Researcher: We begin with two chains. The target is an HK97 gp10 family phage protein from Ilumatobacter, and the binder is a nanobody.

Target sequence: MKLLFTHFVDSLPADIEANLARAVVTGLDAATELVADGRNETHTSAIDSGLRVNQGLTSLNGAEVRVSGTDRFSTLEISVPWSEPDTGTSKLWAATRFASVVADEVRLAA
Starting nanobody sequence: EVQLVESGGGVVQPGGSLRLSCAASGSIFSLYDMAWYRQAPGKQRELVALILSDGQTTSADSVKGRFTISRVNAKDTVYLQMNSLRPEDTALYYCYMFYFTRPNLLEYWGQGTLVTVSS

A model of the two together, with the target as the first chain:
Amino acid sequence: MKLLFTHFVDSLPADIEANLARAVVTGLDAATELVADGRNETHTSAIDSGLRVNQGLTSLNGAEVRVSGTDRFSTLEISVPWSEPDTGTSKLWAATRFASVVADEVRLAA
Amino acid sequence: EVQLVESGGGVVQPGGSLRLSCAASGSIFSLYDMAWYRQAPGKQRELVALILSDGQTTSADSVKGRFTISRVNAKDTVYLQMNSLRPEDTALYYCYMFYFTRPNLLEYWGQGTLVTVSS
């Protein structure tokens, strides 16, 4: 299962890969306040049109941030793997906070 | 005092439909994200569906295409429309409301409403 968050952005920054990597770090930092996992060093890998979070915060490992666009605007898609059963709420908080912060950072860089 | 009251549970045959409601009071509802969780006997509680304060939704793969979460902010209410119900959907369904402010998190649970799907 995946939680999927979709955000529209008016425009994309020129160096999208570097800006996504920075946005991911900021998003993981923000989500750390909401979970007991502890913050680890961030490791990401490139994927088609985005990044995969391989390490940084256990609750968000395997999260992916992808960008697609049209002539008018771009869509930022954040997916978070959701293993079952999920008995708590802290992963939901962390995923929601991560997605919101990543989207905000992408908008600010544009 | 913030309260969440679920309603709409009941007994239904496989393939049937139910609509769950969760009415909130004591909060500024439009600020909150809302979710439905469920807990089947002998199992751990699981997320069923999520609706953000901006109206974006997501749902568990096991219910995708069958369940629809929605909200009406003017009524302080979130809904779960459950279609094509299966015996494995039998569970106690909980309404969950949360709001993240920097650095605080506010969260509230309902008492649950029982859904039984049996032939």

Researcher: Where does the nanobody sit?

Modeller: On a surface made of three parts of the target. One is an edge strand, M1 to T6, with W82 on another strand. The second is helical: E33 and L34, then T89, L92, W93, T96 and R97. The third is the loop from E84 to G88. Binder residues are counted straight along the chain, not by an antibody scheme.

Researcher: Which binder residues meet which part?

Modeller: CDR3 covers the helices. The binder's Y96 rests on the target's T89 and L92 and hydrogen-bonds to W93. F98 lies against L92, W93 and T96, F100 against L34 and R97, and L105 and E107 against W93. CDR2 faces the strand: L52 meets F5, and Q56 hydrogen-bonds to the backbone of T6. From the framework, Y37 hydrogen-bonds to the backbone of G88, and L47 touches W82.

Researcher: How firm is all this?

Modeller: Both the structures and the binding effects discussed here are computed predictions; none has been measured.

Researcher: Take the mutant A35→T/F98→P first, with one mutation in CDR1 and one in CDR3. How does it compare with the reference, the starting design?

Modeller: It ranks lower, so the reference stays. F98 covers the target's L92, W93 and T96, while A35 only grazes L92. With both mutations, the model finds no placement it trusts. Proline has no aromatic ring to lay on that helix, which probably hurts, but the pair can't be split.

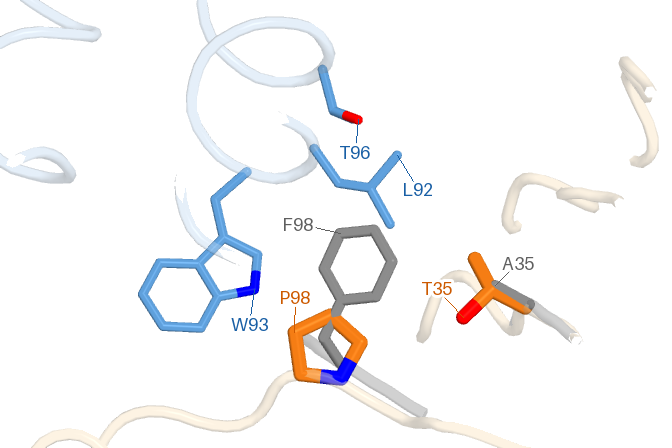
Binder mutations F98→P and A35→T, old side chains gray and new ones orange, near the target's L92, W93 and T96 in blue, laid onto the earlier pose. In every panel, a dashed line is a polar contact in that particular model; the text counts only contacts that most of the models share.

Researcher: Next is F100→Q/E107→Y, both in CDR3. What does the calculation say?

Modeller: It disfavors the mutant, and the reference is kept. F100 sits against the target's L34 and R97, and E107 against W93. Neither replacement has a dependable position. Glutamine is polar and lacks a ring, so it is probably a poor partner for L34. The part played by E107→Y is unclear.

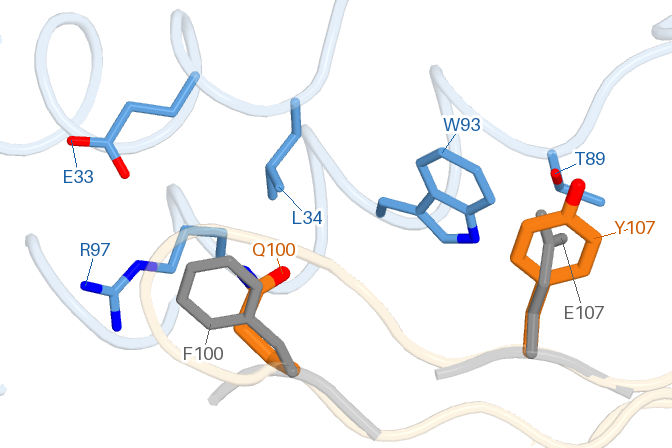
Binder mutations F100→Q and E107→Y near the target's E33, L34, T89, W93 and R97, laid onto the earlier pose.

Researcher: What about D33→W/T58→I, which touches CDR1 and CDR2?

Modeller: Computed binding goes down, and the reference is unchanged. In the reference, D33 makes only slight contact with the target's T96, and T58 with K2, L3 and L4 on the edge strand. The mutant has no reliable pose. Isoleucine gives up threonine's polar group beside the strand, a possible cost, though the bulky W33 could matter as much.

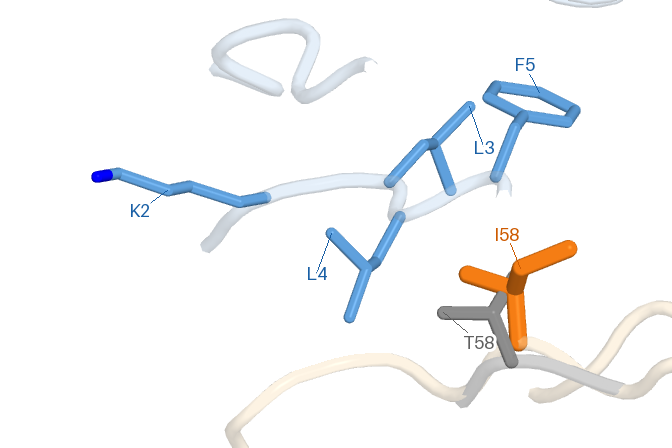
Binder mutation T58→I near the target's K2, L3, L4 and F5, laid onto the earlier pose.

Researcher: Now F98→M/L105→F, again in CDR3. Does it replace the reference?

Modeller: No, it scores below it. F98 spans the target's L92, W93 and T96, and L105 touches W93. After the swap, the prediction no longer settles on one arrangement. Methionine is greasy but not aromatic, so a ring may be what position 98 needs. Whether phenylalanine at 105 does harm can't be told from this pair.

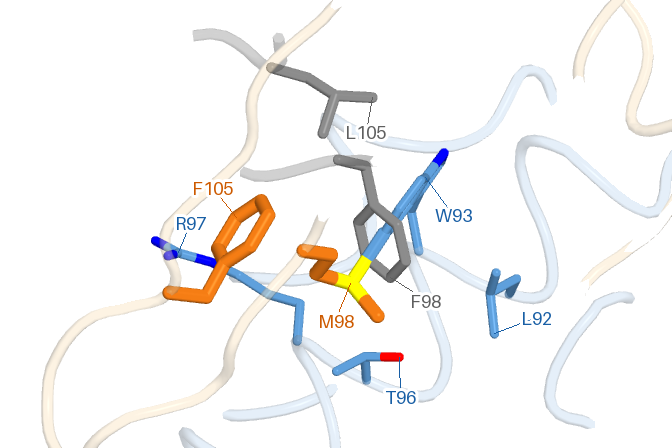
Binder mutations F98→M and L105→F near the target's L92, W93, T96 and R97.

Researcher: Y96→R/E107→R puts two arginines into CDR3. What happens?

Modeller: The mutant is expected to reduce affinity, so the reference holds. Y96 contacts the target's T89 and L92 and hydrogen-bonds to W93, which E107 also touches. The arginines have no well-defined contacts. The likely problem is positive charge replacing an aromatic ring at 96 and a negative charge at 107, but the two effects are not separated.

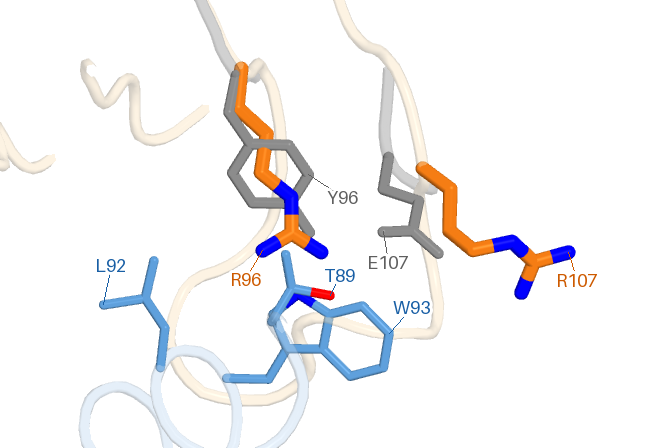
Binder mutations Y96→R and E107→R near the target's T89, L92 and W93, laid onto the earlier pose.

Researcher: The next mutant is T58→N/L105→M, one mutation in CDR2 and one in CDR3. Where does it land?

Modeller: It ranks far higher and becomes the new reference. T58 had only brushed the target's K2, L3 and L4. N58 lies against L3 and hydrogen-bonds to the backbone of L4. M105 keeps the contact with W93 that L105 had, while Y37 loses its contact with T89. Asparagine's polar side chain suits an exposed strand backbone, a plausible source of the gain, but L105→M came along and may contribute.

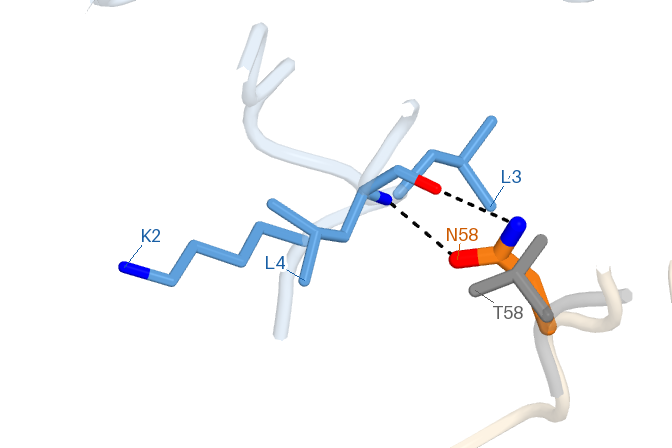
Binder mutation T58→N near the target's K2, L3 and L4.

Researcher: So N58 and M105 are carried forward. How does Y96→S/F100→L do on top of them?

Modeller: It scores far below the reference, which stays. Y96 had held the target's T89, L92 and W93, and F100 had held L34 and R97. Now neither position is placed with confidence. Two aromatic rings are gone at once, and serine is also very small, so lost contact area is the probable reason.

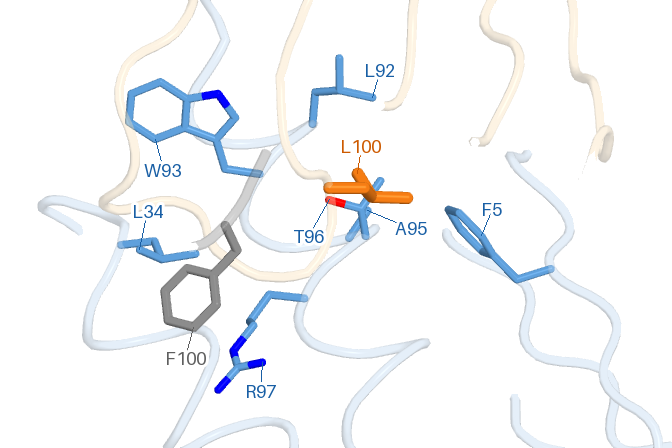
Binder mutation F100→L near the target's F5, L34, L92, W93, A95, T96 and R97, laid onto the earlier pose.

Researcher: And Y96→W/F100→M, at the same two CDR3 positions?

Modeller: Computed binding goes down sharply, and the reference remains. The starting contacts are the same: Y96 with the target's T89, L92 and W93, F100 with L34 and R97. The mutant yields no trustworthy pose. Tryptophan keeps an aromatic ring at 96 but is larger than tyrosine and has no hydroxyl, so it may not fit the same place. Methionine again removes the ring at 100.

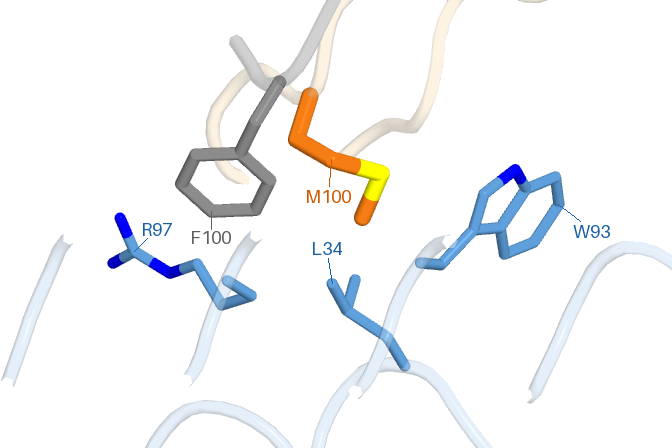
Binder mutation F100→M near the target's L34, W93 and R97, laid onto the earlier pose.

Researcher: Consider Y96→S/F98→L, also in CDR3. Better or worse than the reference?

Modeller: Much worse by the calculation, so nothing is carried forward. Both residues work on the same helix: Y96 at the target's T89, L92 and W93, F98 at L92, W93 and T96. Their replacements have no settled contacts. Removing two neighboring rings probably strips much of the cover from W93, though the share of each mutation is unknown.

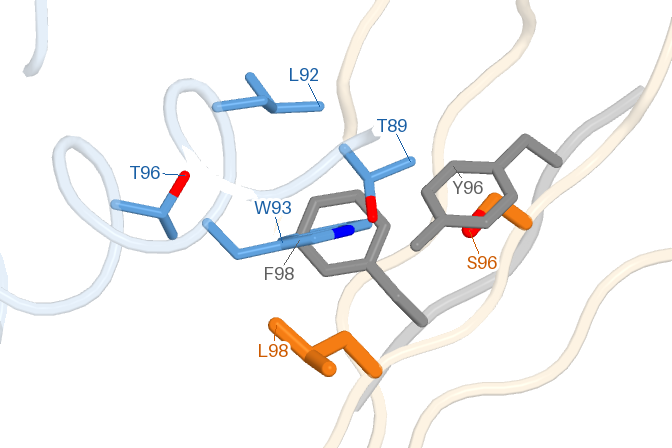
Binder mutations F98→L and Y96→S near the target's T89, L92, W93 and T96.

Researcher: D33→T/N58→G returns to CDR1 and CDR2. What is its effect?

Modeller: It is expected to reduce affinity by a large margin, and the reference stands. N58 had touched the target's L3 and hydrogen-bonded to the backbone of L4; D33 had only skimmed T96. No clear pose survives. Glycine has no side chain to make that hydrogen bond, which is the likelier cause, although D33→T can't be excluded.

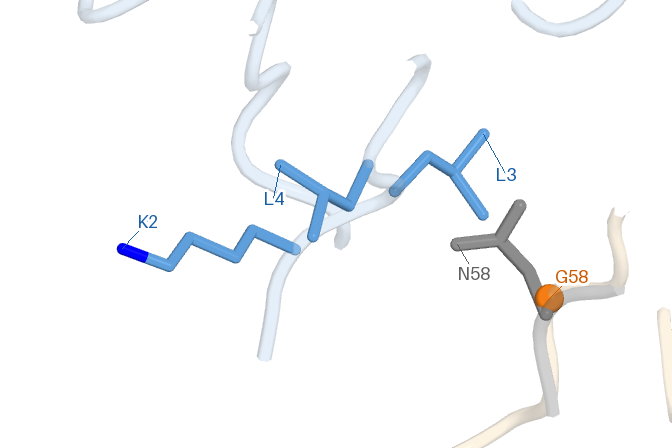
Binder mutation N58→G near the target's K2, L3 and L4, laid onto the earlier pose.

Researcher: How about Q56→Y/F98→W, pairing CDR2 with CDR3?

Modeller: The calculation strongly disfavors it, leaving the reference in place. Q56 hydrogen-bonds to the backbone of the target's T6 and rests on that residue, while F98 covers L92, W93 and T96. Both new side chains are left without a convincing position. Each is larger than the one it replaces, so crowding is possible, but the contacts don't show which one is at fault.

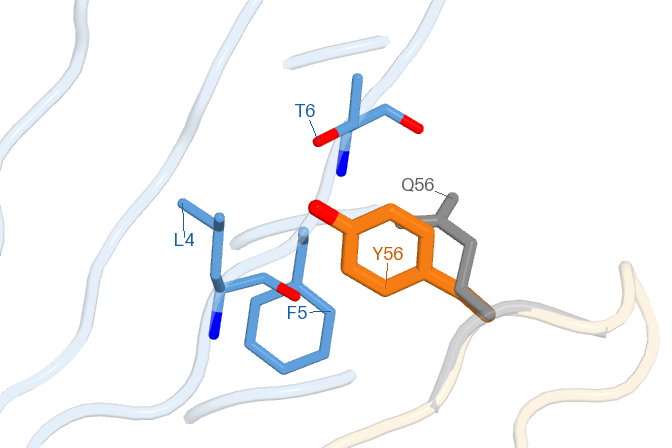
Binder mutation Q56→Y near the target's L4, F5 and T6, laid onto the earlier pose.

Researcher: F100→M/E107→Y is next, in CDR3. Does this one hold together?

Modeller: It ranks lower than the reference, yet its pose can be read. M100 leaves the target's L34 and R97 and moves onto W93, where Y107 also sits, as E107 did. M105 loses its own contact with W93. The flexible, ringless methionine probably can't replace phenylalanine over L34, so W93 is crowded while L34 loses its partner.

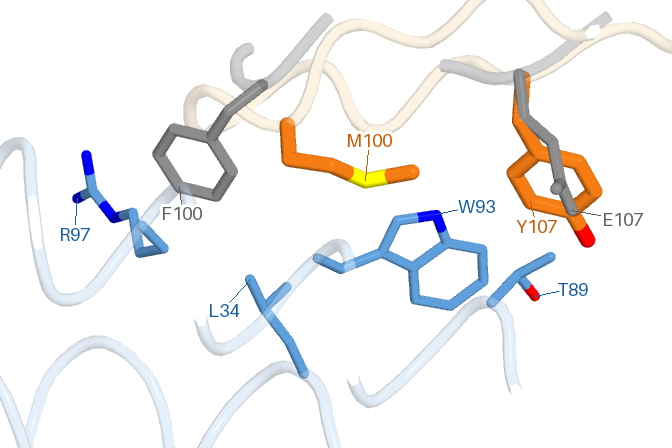
Binder mutations F100→M and E107→Y near the target's L34, T89, W93 and R97.

Researcher: Then L52→I/N104→K, in CDR2 and CDR3. Where does it rank?

Modeller: Above the reference, which it replaces. I52 keeps L52's contact with the target's F5, and the binder's L50 now reaches F5 too. Residue 104 has no lasting contact with the target either as asparagine or as lysine. Isoleucine is as greasy as leucine, so it still suits F5, but the contacts don't reveal how much each mutation adds.

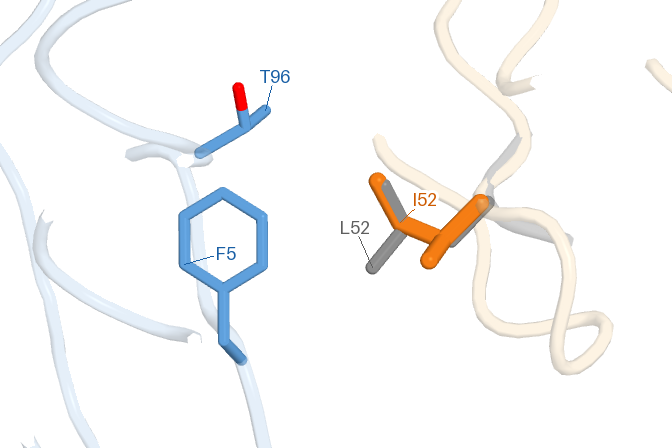
Binder mutation L52→I near the target's F5 and T96.

Researcher: With I52 and K104 now in the reference, what does T57→I/E107→D do?

Modeller: It scores level with the reference, so the reference is kept. Residue 57 has no steady contact with the target before or after. D107 still touches W93, as E107 did. Y96 gains a hydrogen bond to T89, while the backbone of D61 loses one to E84. Aspartate keeps the negative charge in a shorter side chain, which may be why little changes.

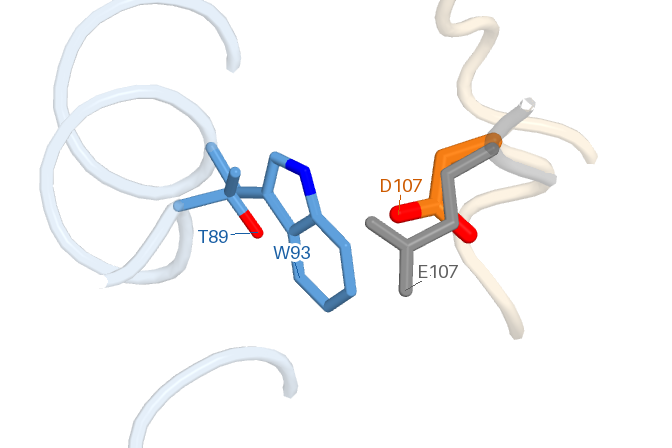
Binder mutation E107→D near the target's T89 and W93.

Researcher: And F100→L/E107→D, where the same change at 107 meets a different partner?

Modeller: Computed binding falls far below the reference, which stays. F100's contacts with the target's L34 and R97 and E107's with W93 are no longer defined. E107→D was tolerated alongside T57→I, so suspicion falls on F100→L. Leucine is greasy but has no ring, and greasiness alone may not be enough here.

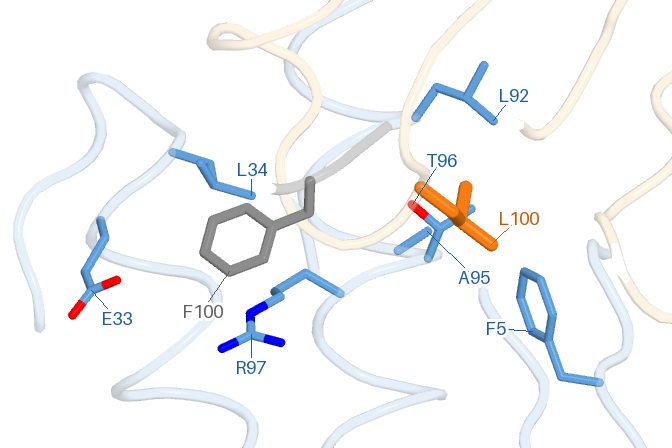
Binder mutation F100→L near the target's F5, E33, L34, L92, A95, T96 and R97, laid onto the earlier pose.

Researcher: L50→Y/F100→W puts larger aromatics in CDR2 and CDR3. What is the verdict?

Modeller: Strongly disfavored, with no change of reference. L50 touches the target's F5 and L92, and F100 touches L34 and R97. The modelled complex loses its definition. Both residues grow, so there may be too little room, but the pair doesn't say at which position.

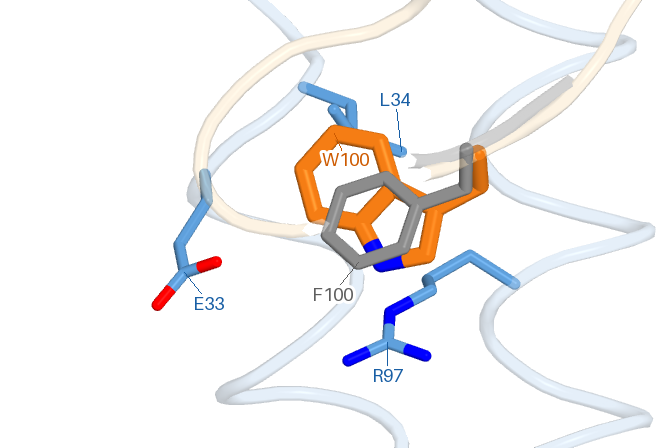
Binder mutation F100→W near the target's E33, L34 and R97, laid onto the earlier pose.

Researcher: What of I52→G/F100→Y, again across CDR2 and CDR3?

Modeller: It ranks far lower, and the reference holds. I52 had rested on the target's F5, F100 on L34 and R97; neither new residue is reliably placed. Glycine offers F5 no side chain, a likely loss. Tyrosine keeps the ring at 100 but adds a polar hydroxyl, and its share of the damage is unknown.

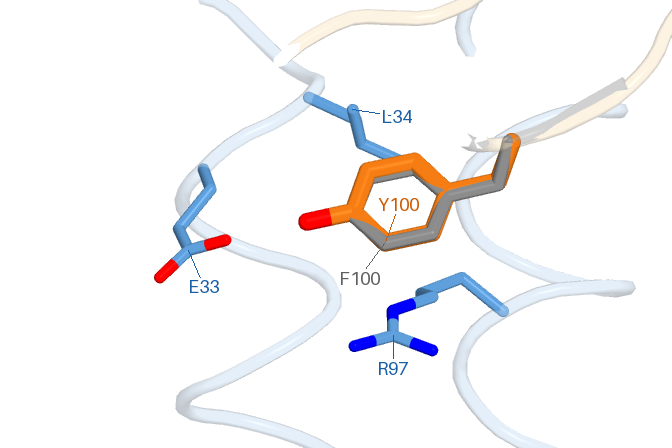
Binder mutation F100→Y near the target's E33, L34 and R97, laid onto the earlier pose.

Researcher: Now I52→T/Y96→F. Does it displace the reference?

Modeller: No, it is expected to reduce affinity. T52 still touches the target's F5, and F96 still rests on T89 and L92, but the hydrogen bond from Y96 to W93 is gone. Phenylalanine lacks the hydroxyl, so that loss is a fair explanation, with the more polar T52 a second candidate. Nearby, E107 now hydrogen-bonds to W93, while E46 leaves P85 and the backbone of D61 drops its bond to E84.

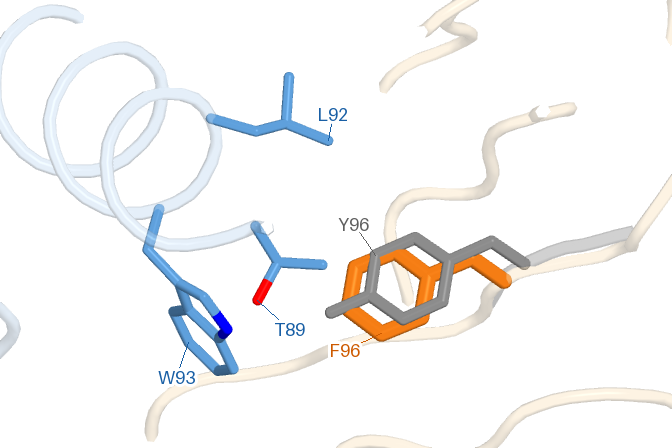
Binder mutation Y96→F near the target's T89, L92 and W93.

Researcher: Which design is the best overall?

Modeller: The one carrying L52→I, T58→N, N104→K and L105→M. It ranks far above the starting design.

Final nanobody sequence: EVQLVESGGGVVQPGGSLRLSCAASGSIFSLYDMAWYRQAPGKQRELVALIISDGQTNSADSVKGRFTISRVNAKDTVYLQMNSLRPEDTALYYCYMFYFTRPKMLEYWGQGTLVTVSS

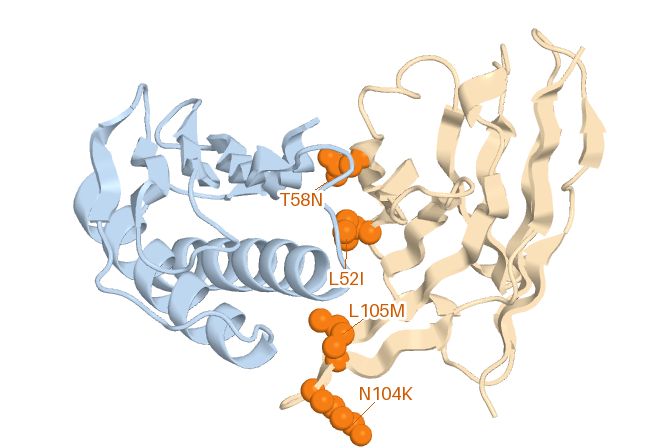
The whole final complex, target pale blue and binder pale orange, with the side chains that differ from the start as orange spheres.

Researcher: What does this target want from a binder?

Modeller: On the helices, the predictions favor aromatic CDR3 residues: tyrosine at 96 for T89, L92 and W93, and phenylalanine at 98 for L92, W93 and T96, and at 100 for L34 and R97. Every replacement tried at these three positions ranks lower, whether smaller, ringless or larger, though always with a second mutation. At 105, methionine sits in the best design. At 107, glutamate or aspartate seems acceptable, while arginine and tyrosine appear only in lower-ranking pairs.

Researcher: And along the edge strand?

Modeller: They favor a polar side chain at 58 that can reach the strand backbone: asparagine does so, while isoleucine and glycine appear in losing pairs. Glutamine at 56 does a similar job at T6. Position 52 favors a greasy side chain against F5, with isoleucine in the best design and glycine and threonine in weaker ones. What to avoid, then, is trimming or enlarging the CDR3 aromatics, or removing the side chains that meet the strand. Because the mutations came in pairs, single changes would be needed to confirm each lesson.